User: What kind of surface does this nanobody cover on its target, a DUF5133 domain-containing protein from an unclassified Streptomyces?

Target sequence: MITPPPQTLRALLARYAEACVRMLEADTAARRRVVQDTAYTLCVATGTCDIKDALAEADRLLAEGRSDASVRRPGAGRDQAGQTLVA

Starting nanobody: QVQLQESGGGLVQAGGSLRLSCAASGSISGPLRLGWYRQAPGKLRELVAAIYPARDTHYADSVKGRFTISRDNAKNTVYLQMNSLKAEDTAVYYCNALGFTSDRLDMYWGQGTQVTVSS

In silico complex, binder last:
Amino acid sequence: MITPPPQTLRALLARYAEACVRMLEADTAARRRVVQDTAYTLCVATGTCDIKDALAEADRLLAEGRSDASVRRPGAGRDQAGQTLVA
Amino acid sequence: QVQLQESGGGLVQAGGSLRLSCAASGSISGPLRLGWYRQAPGKLRELVAAIYPARDTHYADSVKGRFTISRDNAKNTVYLQMNSLKAEDTAVYYCNALGFTSDRLDMYWGQGTQVTVSS
């Protein structure tokens, strides 16, 4: 599977975010494991090796699907500054 | 580094409405979740509403249908529209963000804004 459906990608992002919140509220081995597992799943789903890259790629994929700004161009497919900026 | 500033709290009659705002400064990098929590005296802090990168939302059961979380990317601001307010909604409301500073993921909190609902 090269690119997951947008709905699946949104669910993975939410699961990772919630795992992080729970771990930061009370740091336990079980909660750290969930953070690691959800991060790994995002990396696999986005074809990346690092959680920051996975998050950036997920944001890029979701922005393109939502805005339908036309076809992706080879060699210019990274429109973001490398990380998601939220206003 | 990241600073959150709440505004919009105050005193309101039951059945009334308030809109809370939370402005972020210090450049939040990749916020994975923005949210509102509340804490009434003698109670634990509880999640009220959260919004995720693709604008998916989550609400506590006690506020569903009455509260709406939203974000304005151009203003770096998250909002909580609170309608049909009840005495039980009286609390200090805190803005919360999950995101990165440099390479560290952390949670950031505002100072809180008081909401008081009178009968």

Reply: It covers a helical face where small and hydrophobic side chains lie among charged ones. Every structure and outcome here comes from computation, with no experiment behind it. Residues are numbered sequentially along each chain, without an antibody numbering scheme. Each trial is compared with the baseline, the best design up to that point.

User: The nanobody's Arg33, in CDR1, lies against the target's Ala17, Glu18 and Val21 and forms a salt bridge with Glu18. What does R33Y do?

Reply: It is predicted to be damaging, and the variant has no reliable placement on the target. Tyrosine lacks the positive charge, so losing the pairing with Glu18 may contribute.

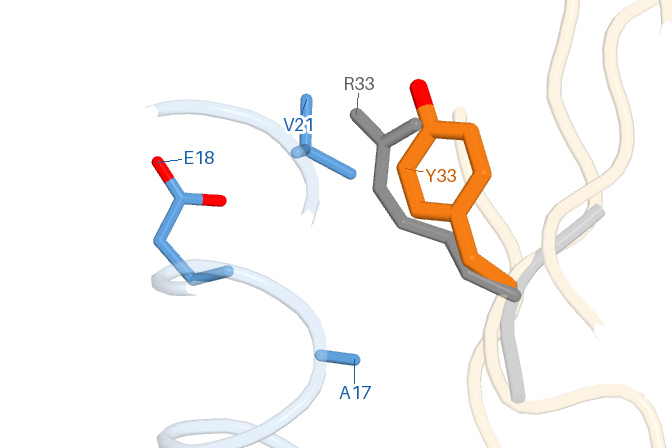
R33Y beside the target's Ala17, Glu18 and Val21, with the old side chain gray, the new one orange and target residues blue. Throughout, dashed lines are the polar contacts of just the one model drawn; the discussion ignores those that don't recur across predictions.

User: What about G30F with F100N? Gly30 in CDR1 has no consistent contact, while Phe100 in CDR3 rests on the target's Leu55.

Reply: The pair ranks worse, and its pose is uncertain. Asparagine is a poor partner for leucine, and replacing glycine could restrict CDR1, but the two effects cannot be separated.

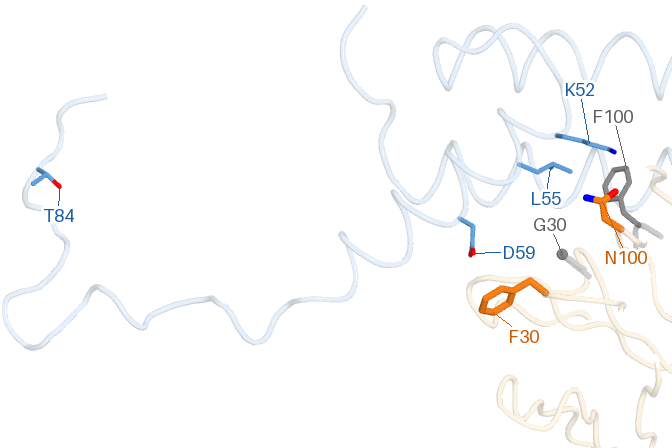
F100N and G30F with the target's Lys52, Leu55, Asp59 and Thr84.

User: Leu32 in CDR1 touches the target's Tyr16 and Leu55. How does L32A fare?

Reply: This mutation is expected to hurt, and no dependable pose emerges. Alanine may be too small to support either that hydrophobic contact or the shape of the loop.

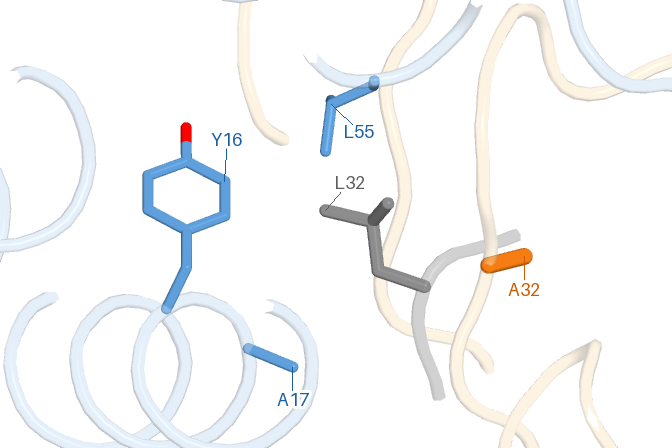
L32A laid onto the earlier design's pose, with the target's Tyr16, Ala17 and Leu55.

User: Next come I28K and L98K together. Ile28 in CDR1 makes no regular contact, and Leu98 in CDR3 sits on the target's Ala17 and Cys20.

Reply: They rank far worse, leaving the binding mode unresolved. A charge would probably be costly against that small nonpolar patch, though I28K may share the blame.

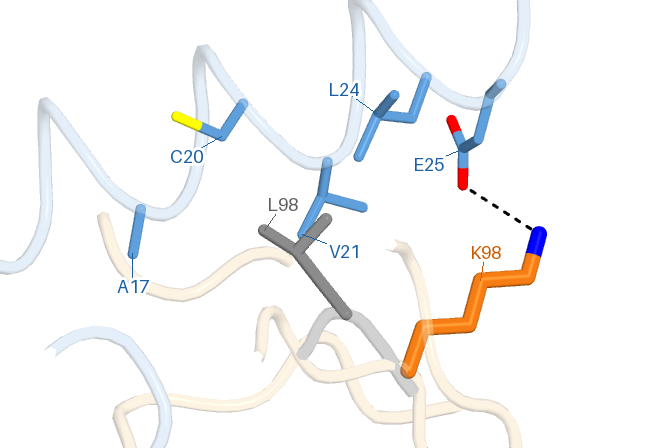
L98K with the target's Ala17, Cys20, Val21, Leu24 and Glu25.

User: Pro31 in CDR1 has no lasting contact with the target. What happens with P31V?

Reply: It is predicted to be tolerated, ranking about the same, so the baseline stays. Valine makes no lasting contact either, which suggests the loop can do without proline's rigid ring.

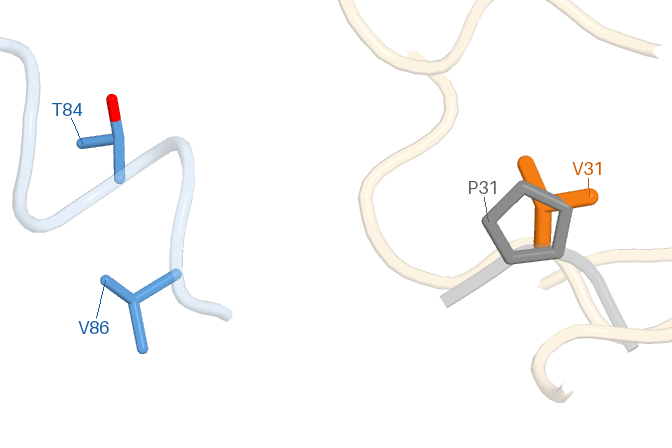
P31V with the target's Thr84 and Val86.

User: And F100L alone, changing the ring that rests on the target's Leu55?

Reply: That ranks worse, with no trustworthy pose. Leucine is still hydrophobic, so the size or flat shape of phenylalanine probably matters.

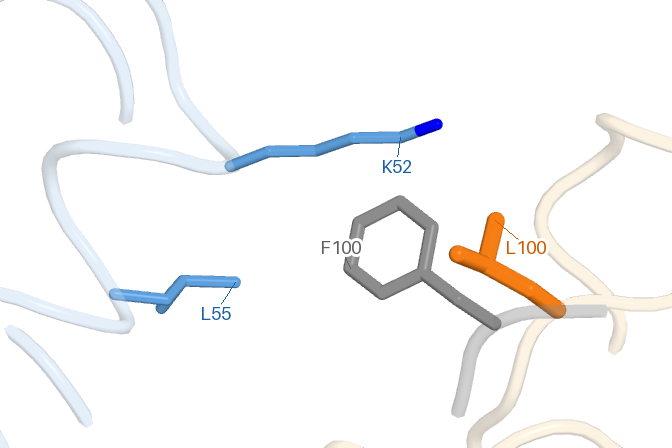
F100L with the target's Lys52 and Leu55.

User: What if L98Y puts a ring where leucine meets the target's Ala17 and Cys20?

Reply: It is predicted to be severely damaging, and the nanobody finds no clear position. The spot may be too tight for tyrosine or unsuited to its hydroxyl. Together with the lysine variant, this points to a preference for a compact, nonpolar side chain.

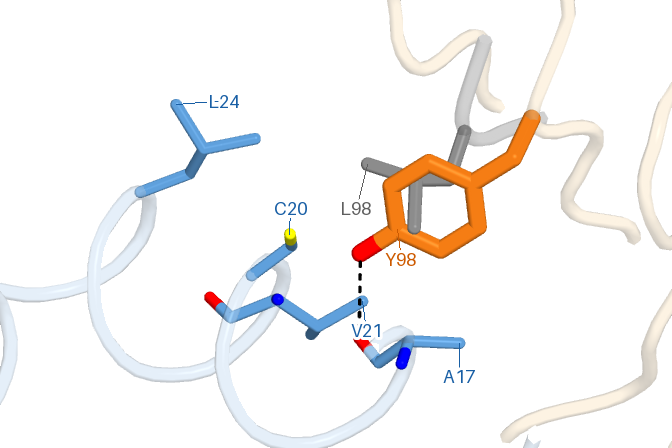
L98Y with the target's Ala17, Cys20, Val21 and Leu24.

User: Met107 in CDR3 covers the target's Val21 and Leu24. How does M107A compare?

Reply: It ranks worse, and its contacts cannot be assigned with confidence. Alanine has much less reach, and this baseline may depend on methionine covering those hydrophobic residues.

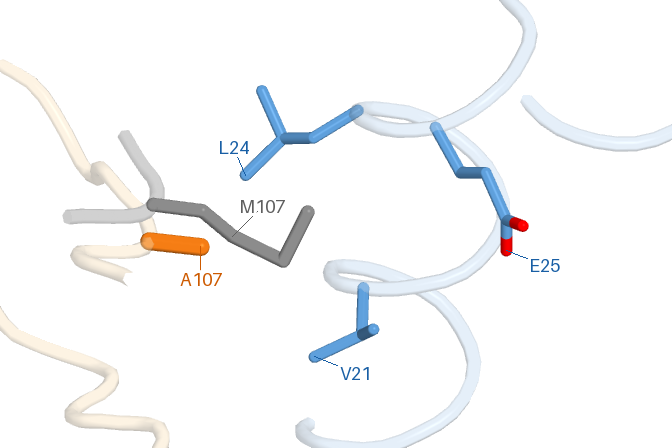
M107A with the target's Val21, Leu24 and Glu25.

User: Tyr52 in CDR2 lies across the target's Ala14, Ala17 and Glu18, with a hydrogen bond to Glu18. What is the prediction for Y52R?

Reply: It is expected to hurt, and the pose becomes doubtful. Arginine could in principle pair with glutamate, but it probably covers the alanines less well than an aromatic ring does.

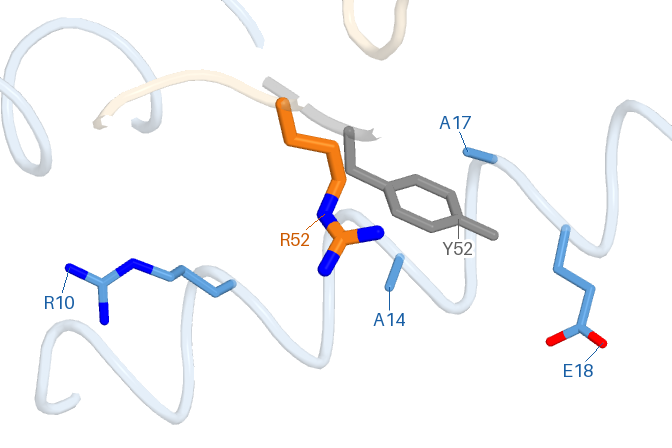
Y52R with the target's Arg10, Ala14, Ala17 and Glu18.

User: Consider R33G with D56A. Arg33 pairs with the target's Glu18 and touches Ala17 and Val21, while Asp56 in CDR2 lies against the target's Arg10 in a salt bridge.

Reply: The combination ranks worse, without a settled pose. Neither new residue can form a salt bridge, which is a plausible cause, but this trial cannot apportion the loss.

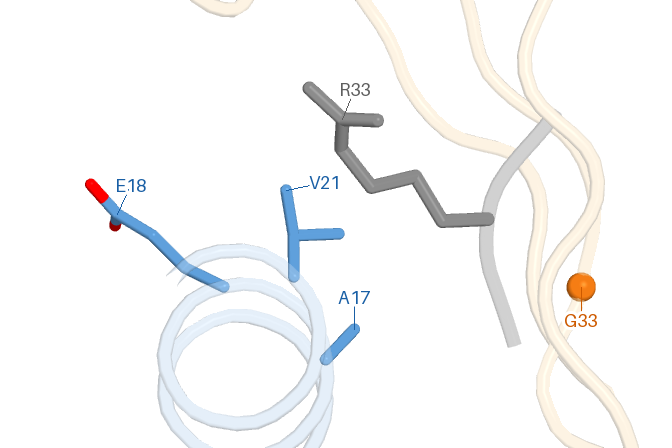
R33G with the target's Ala17, Glu18 and Val21.

User: How about R33K, at that same position over the target's Ala17, Glu18 and Val21?

Reply: It is predicted to be damaging, with no convincing placement. Lysine keeps the charge, so charge alone appears insufficient. Arginine's longer reach and flat, hydrogen-bonding tip may supply what the replacements lack.

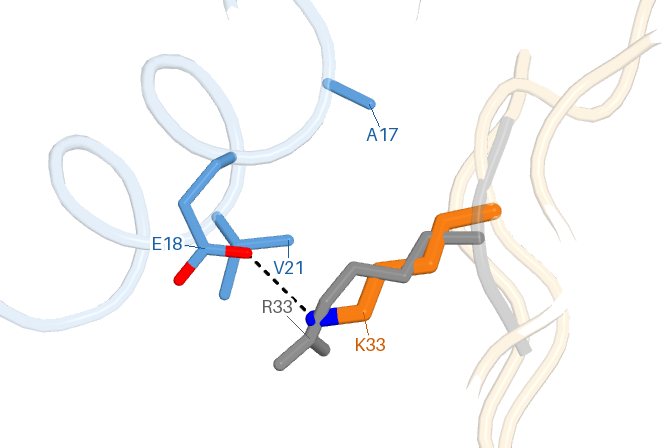
R33K with the target's Ala17, Glu18 and Val21.

User: Ala54 in CDR2 leans on the target's Arg10. What does A54G do?

Reply: It is predicted to be advantageous and becomes the baseline. The pose shifts, and Gly54 only grazes the target's Arg10 and Leu62. Removing the methyl group may let the loop bend or settle differently against the helices.

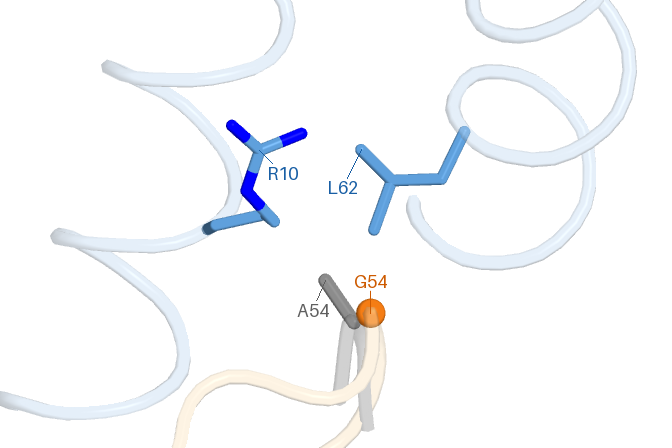
A54G with the target's Arg10 and Leu62, the old binder laid onto the new pose.

User: On that baseline, what about L32W with D106T? Leu32 touches the target's Tyr16 and Leu55, and Asp106 in CDR3 just brushes Leu24.

Reply: The pair ranks better, and both mutations are carried forward. Trp32 has no consistent target contact, and Thr106 still just brushes Leu24, but the nanobody shifts again.

In the framework, its Tyr37 gains a hydrogen bond to the target's Glu18, and its Arg45 a salt bridge with Glu25. Arg33 gains contact with the target's Ala17 and leaves Val21, while Tyr52 leaves Ala14 and Ala17. The benefit may come from this repositioning, though neither mutation can be credited alone. Leucine's own contacts at position 32 appear dispensable here.

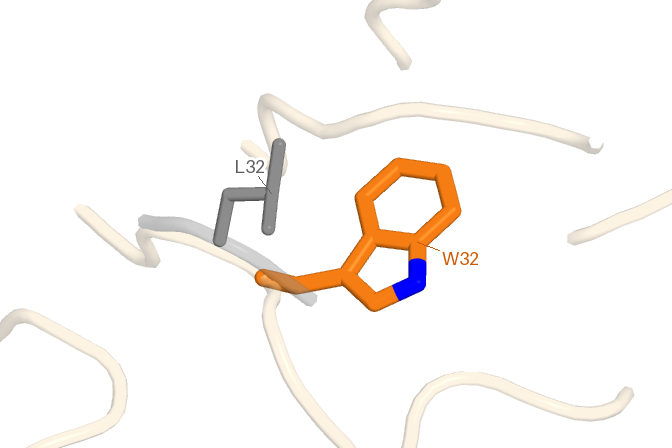
L32W, the old binder laid onto the new pose, with no target residue close enough to draw.

User: Thr101 in CDR3 has no regular contact with the target. How does T101K fare?

Reply: It is expected to help, and it joins the baseline. Lys101 has no regular contact either, so the contacts do not explain the gain.

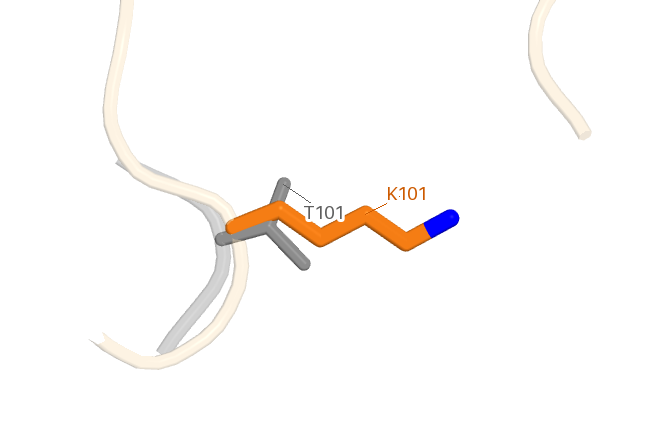
T101K, with no target residue close enough to draw.

User: Asp56 now lies against the target's Arg10 and Leu62, with salt bridges to Arg10 and Arg66. What follows from D56V?

Reply: It ranks worse. Valine keeps contact with Leu62 but loses the salt bridges, the pose moves, and the nanobody's Gly54 loses its backbone hydrogen bond to Arg66. These arginines appear to favor an acidic partner, consistent with the earlier pair containing D56A.

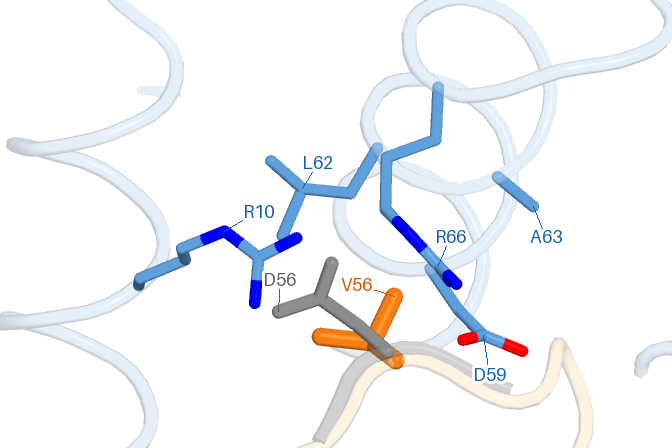
D56V with the target's Arg10, Asp59, Leu62, Ala63 and Arg66, the old binder laid onto the new pose.

User: In the baseline, Gly54 has that backbone hydrogen bond to the target's Arg66. What about G54V?

Reply: It is predicted to be strongly damaging, and no reliable pose remains. Branched valine may crowd the helix or disfavor the loop's backbone shape. Glycine also outranks alanine, so this position seems best without a side chain.

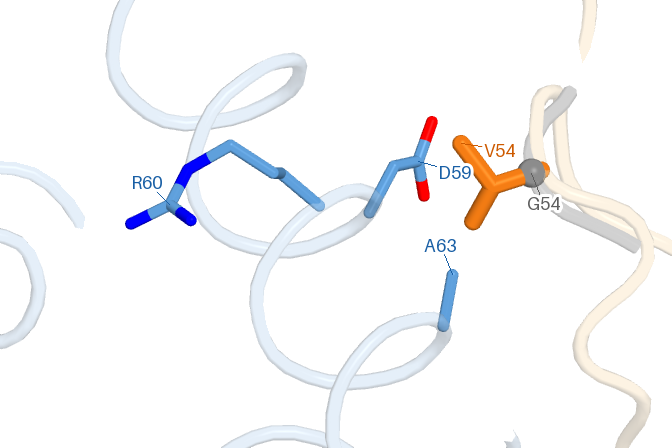
G54V laid onto the earlier design's pose, with the target's Asp59, Arg60 and Ala63.

User: Phe100 now rests on the target's Lys52. What does F100L do in this setting?

Reply: It ranks far worse, with the pose left uncertain. The ring may offer lysine's long side chain a broad face that leucine cannot match. Phenylalanine is preferred in both settings, even though its partner changes.

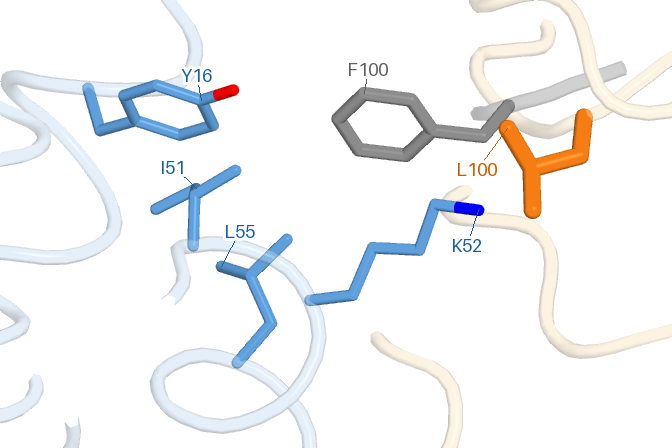
F100L laid onto the earlier design's pose, with the target's Tyr16, Ile51, Lys52 and Leu55.

User: And M107A on this baseline, where methionine still covers the target's Val21 and Leu24?

Reply: Here it is predicted to be tolerated, ranking about level, and the baseline keeps methionine. The pose shifts, and Ala107 makes only glancing contact with Leu24. Since the same mutation hurts the starting design, contacts gained elsewhere may have made this one less necessary.

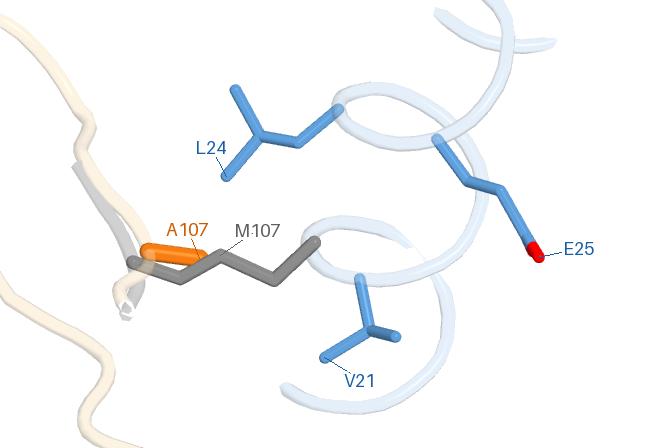
M107A with the target's Val21, Leu24 and Glu25.

User: What about R55G with H58D, both in CDR2? Arg55 only skims the target's Arg66, and His58 has no consistent contact.

Reply: Together they are expected to hurt badly, and the nanobody cannot be placed with confidence. The sparse contacts do not explain this. A looser loop or a changed charge could be responsible, and neither mutation is tested alone.

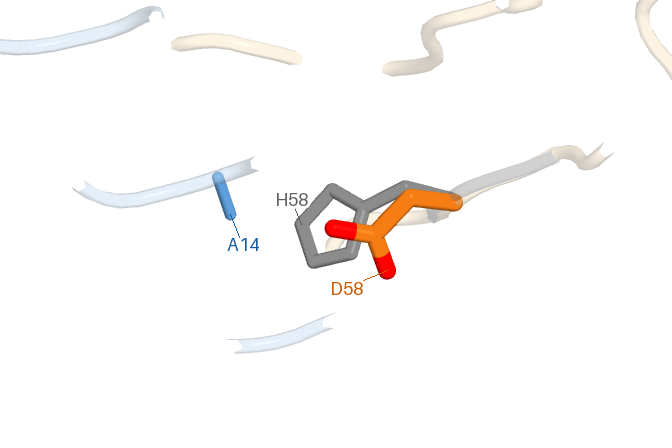
H58D laid onto the earlier design's pose, with the target's Ala14.

User: Which design is best overall?

Reply: The one carrying L32W, A54G, T101K and D106T. It ranks far better than the start and has a confidently predicted interface, although whether it really binds is unknown.

Final sequence: QVQLQESGGGLVQAGGSLRLSCAASGSISGPWRLGWYRQAPGKLRELVAAIYPGRDTHYADSVKGRFTISRDNAKNTVYLQMNSLKAEDTAVYYCNALGFKSDRLTMYWGQGTQVTVSS

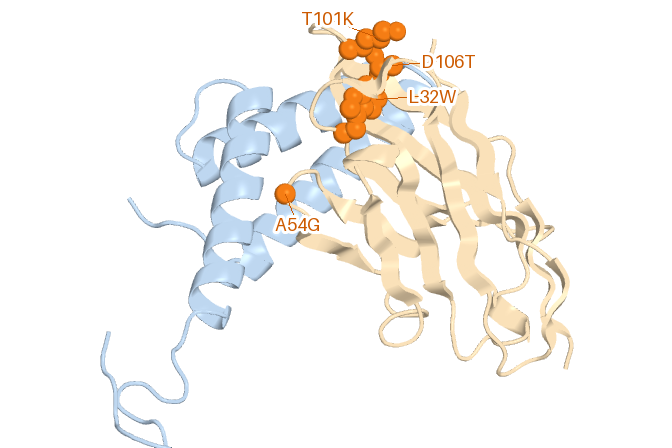
The whole final complex, with the target pale blue, the binder pale orange and side chains that differ from the start as orange spheres.

User: So what does this target want from a binder?

Reply: The predictions favor a nonpolar center with complementary charges around it. The nanobody's Leu98 covers the target's Ala17 and Cys20, and a compact hydrophobic residue suits it best among those tried. Leu105 and Met107 extend that cover over the target's Cys20, Val21 and Leu24, though methionine is dispensable in the final design.

Aromatic rings are favored at the nanobody's Phe100, against the target's Lys52, and at Tyr52, which ends up against Leu13. Arginine is preferred at position 33, finally over the target's Ala17, although positions 33 and 52 are tested only in the starting design.

In CDR2, the predictions favor an acidic Asp56 facing the target's Arg10 and Arg66, with Gly54 nearby offering its backbone to Arg66. The nanobody's Arg45 and Asp103 add modelled salt bridges to the target's Glu25 and Lys52 respectively, but neither is tested by mutation.

The predictions argue against bulk at position 54, tyrosine and probably lysine at 98, and removing the ring at 100 or the charge at 56. They also favor keeping Arg55 and His58 rather than changing both, since even residues with little target contact can matter.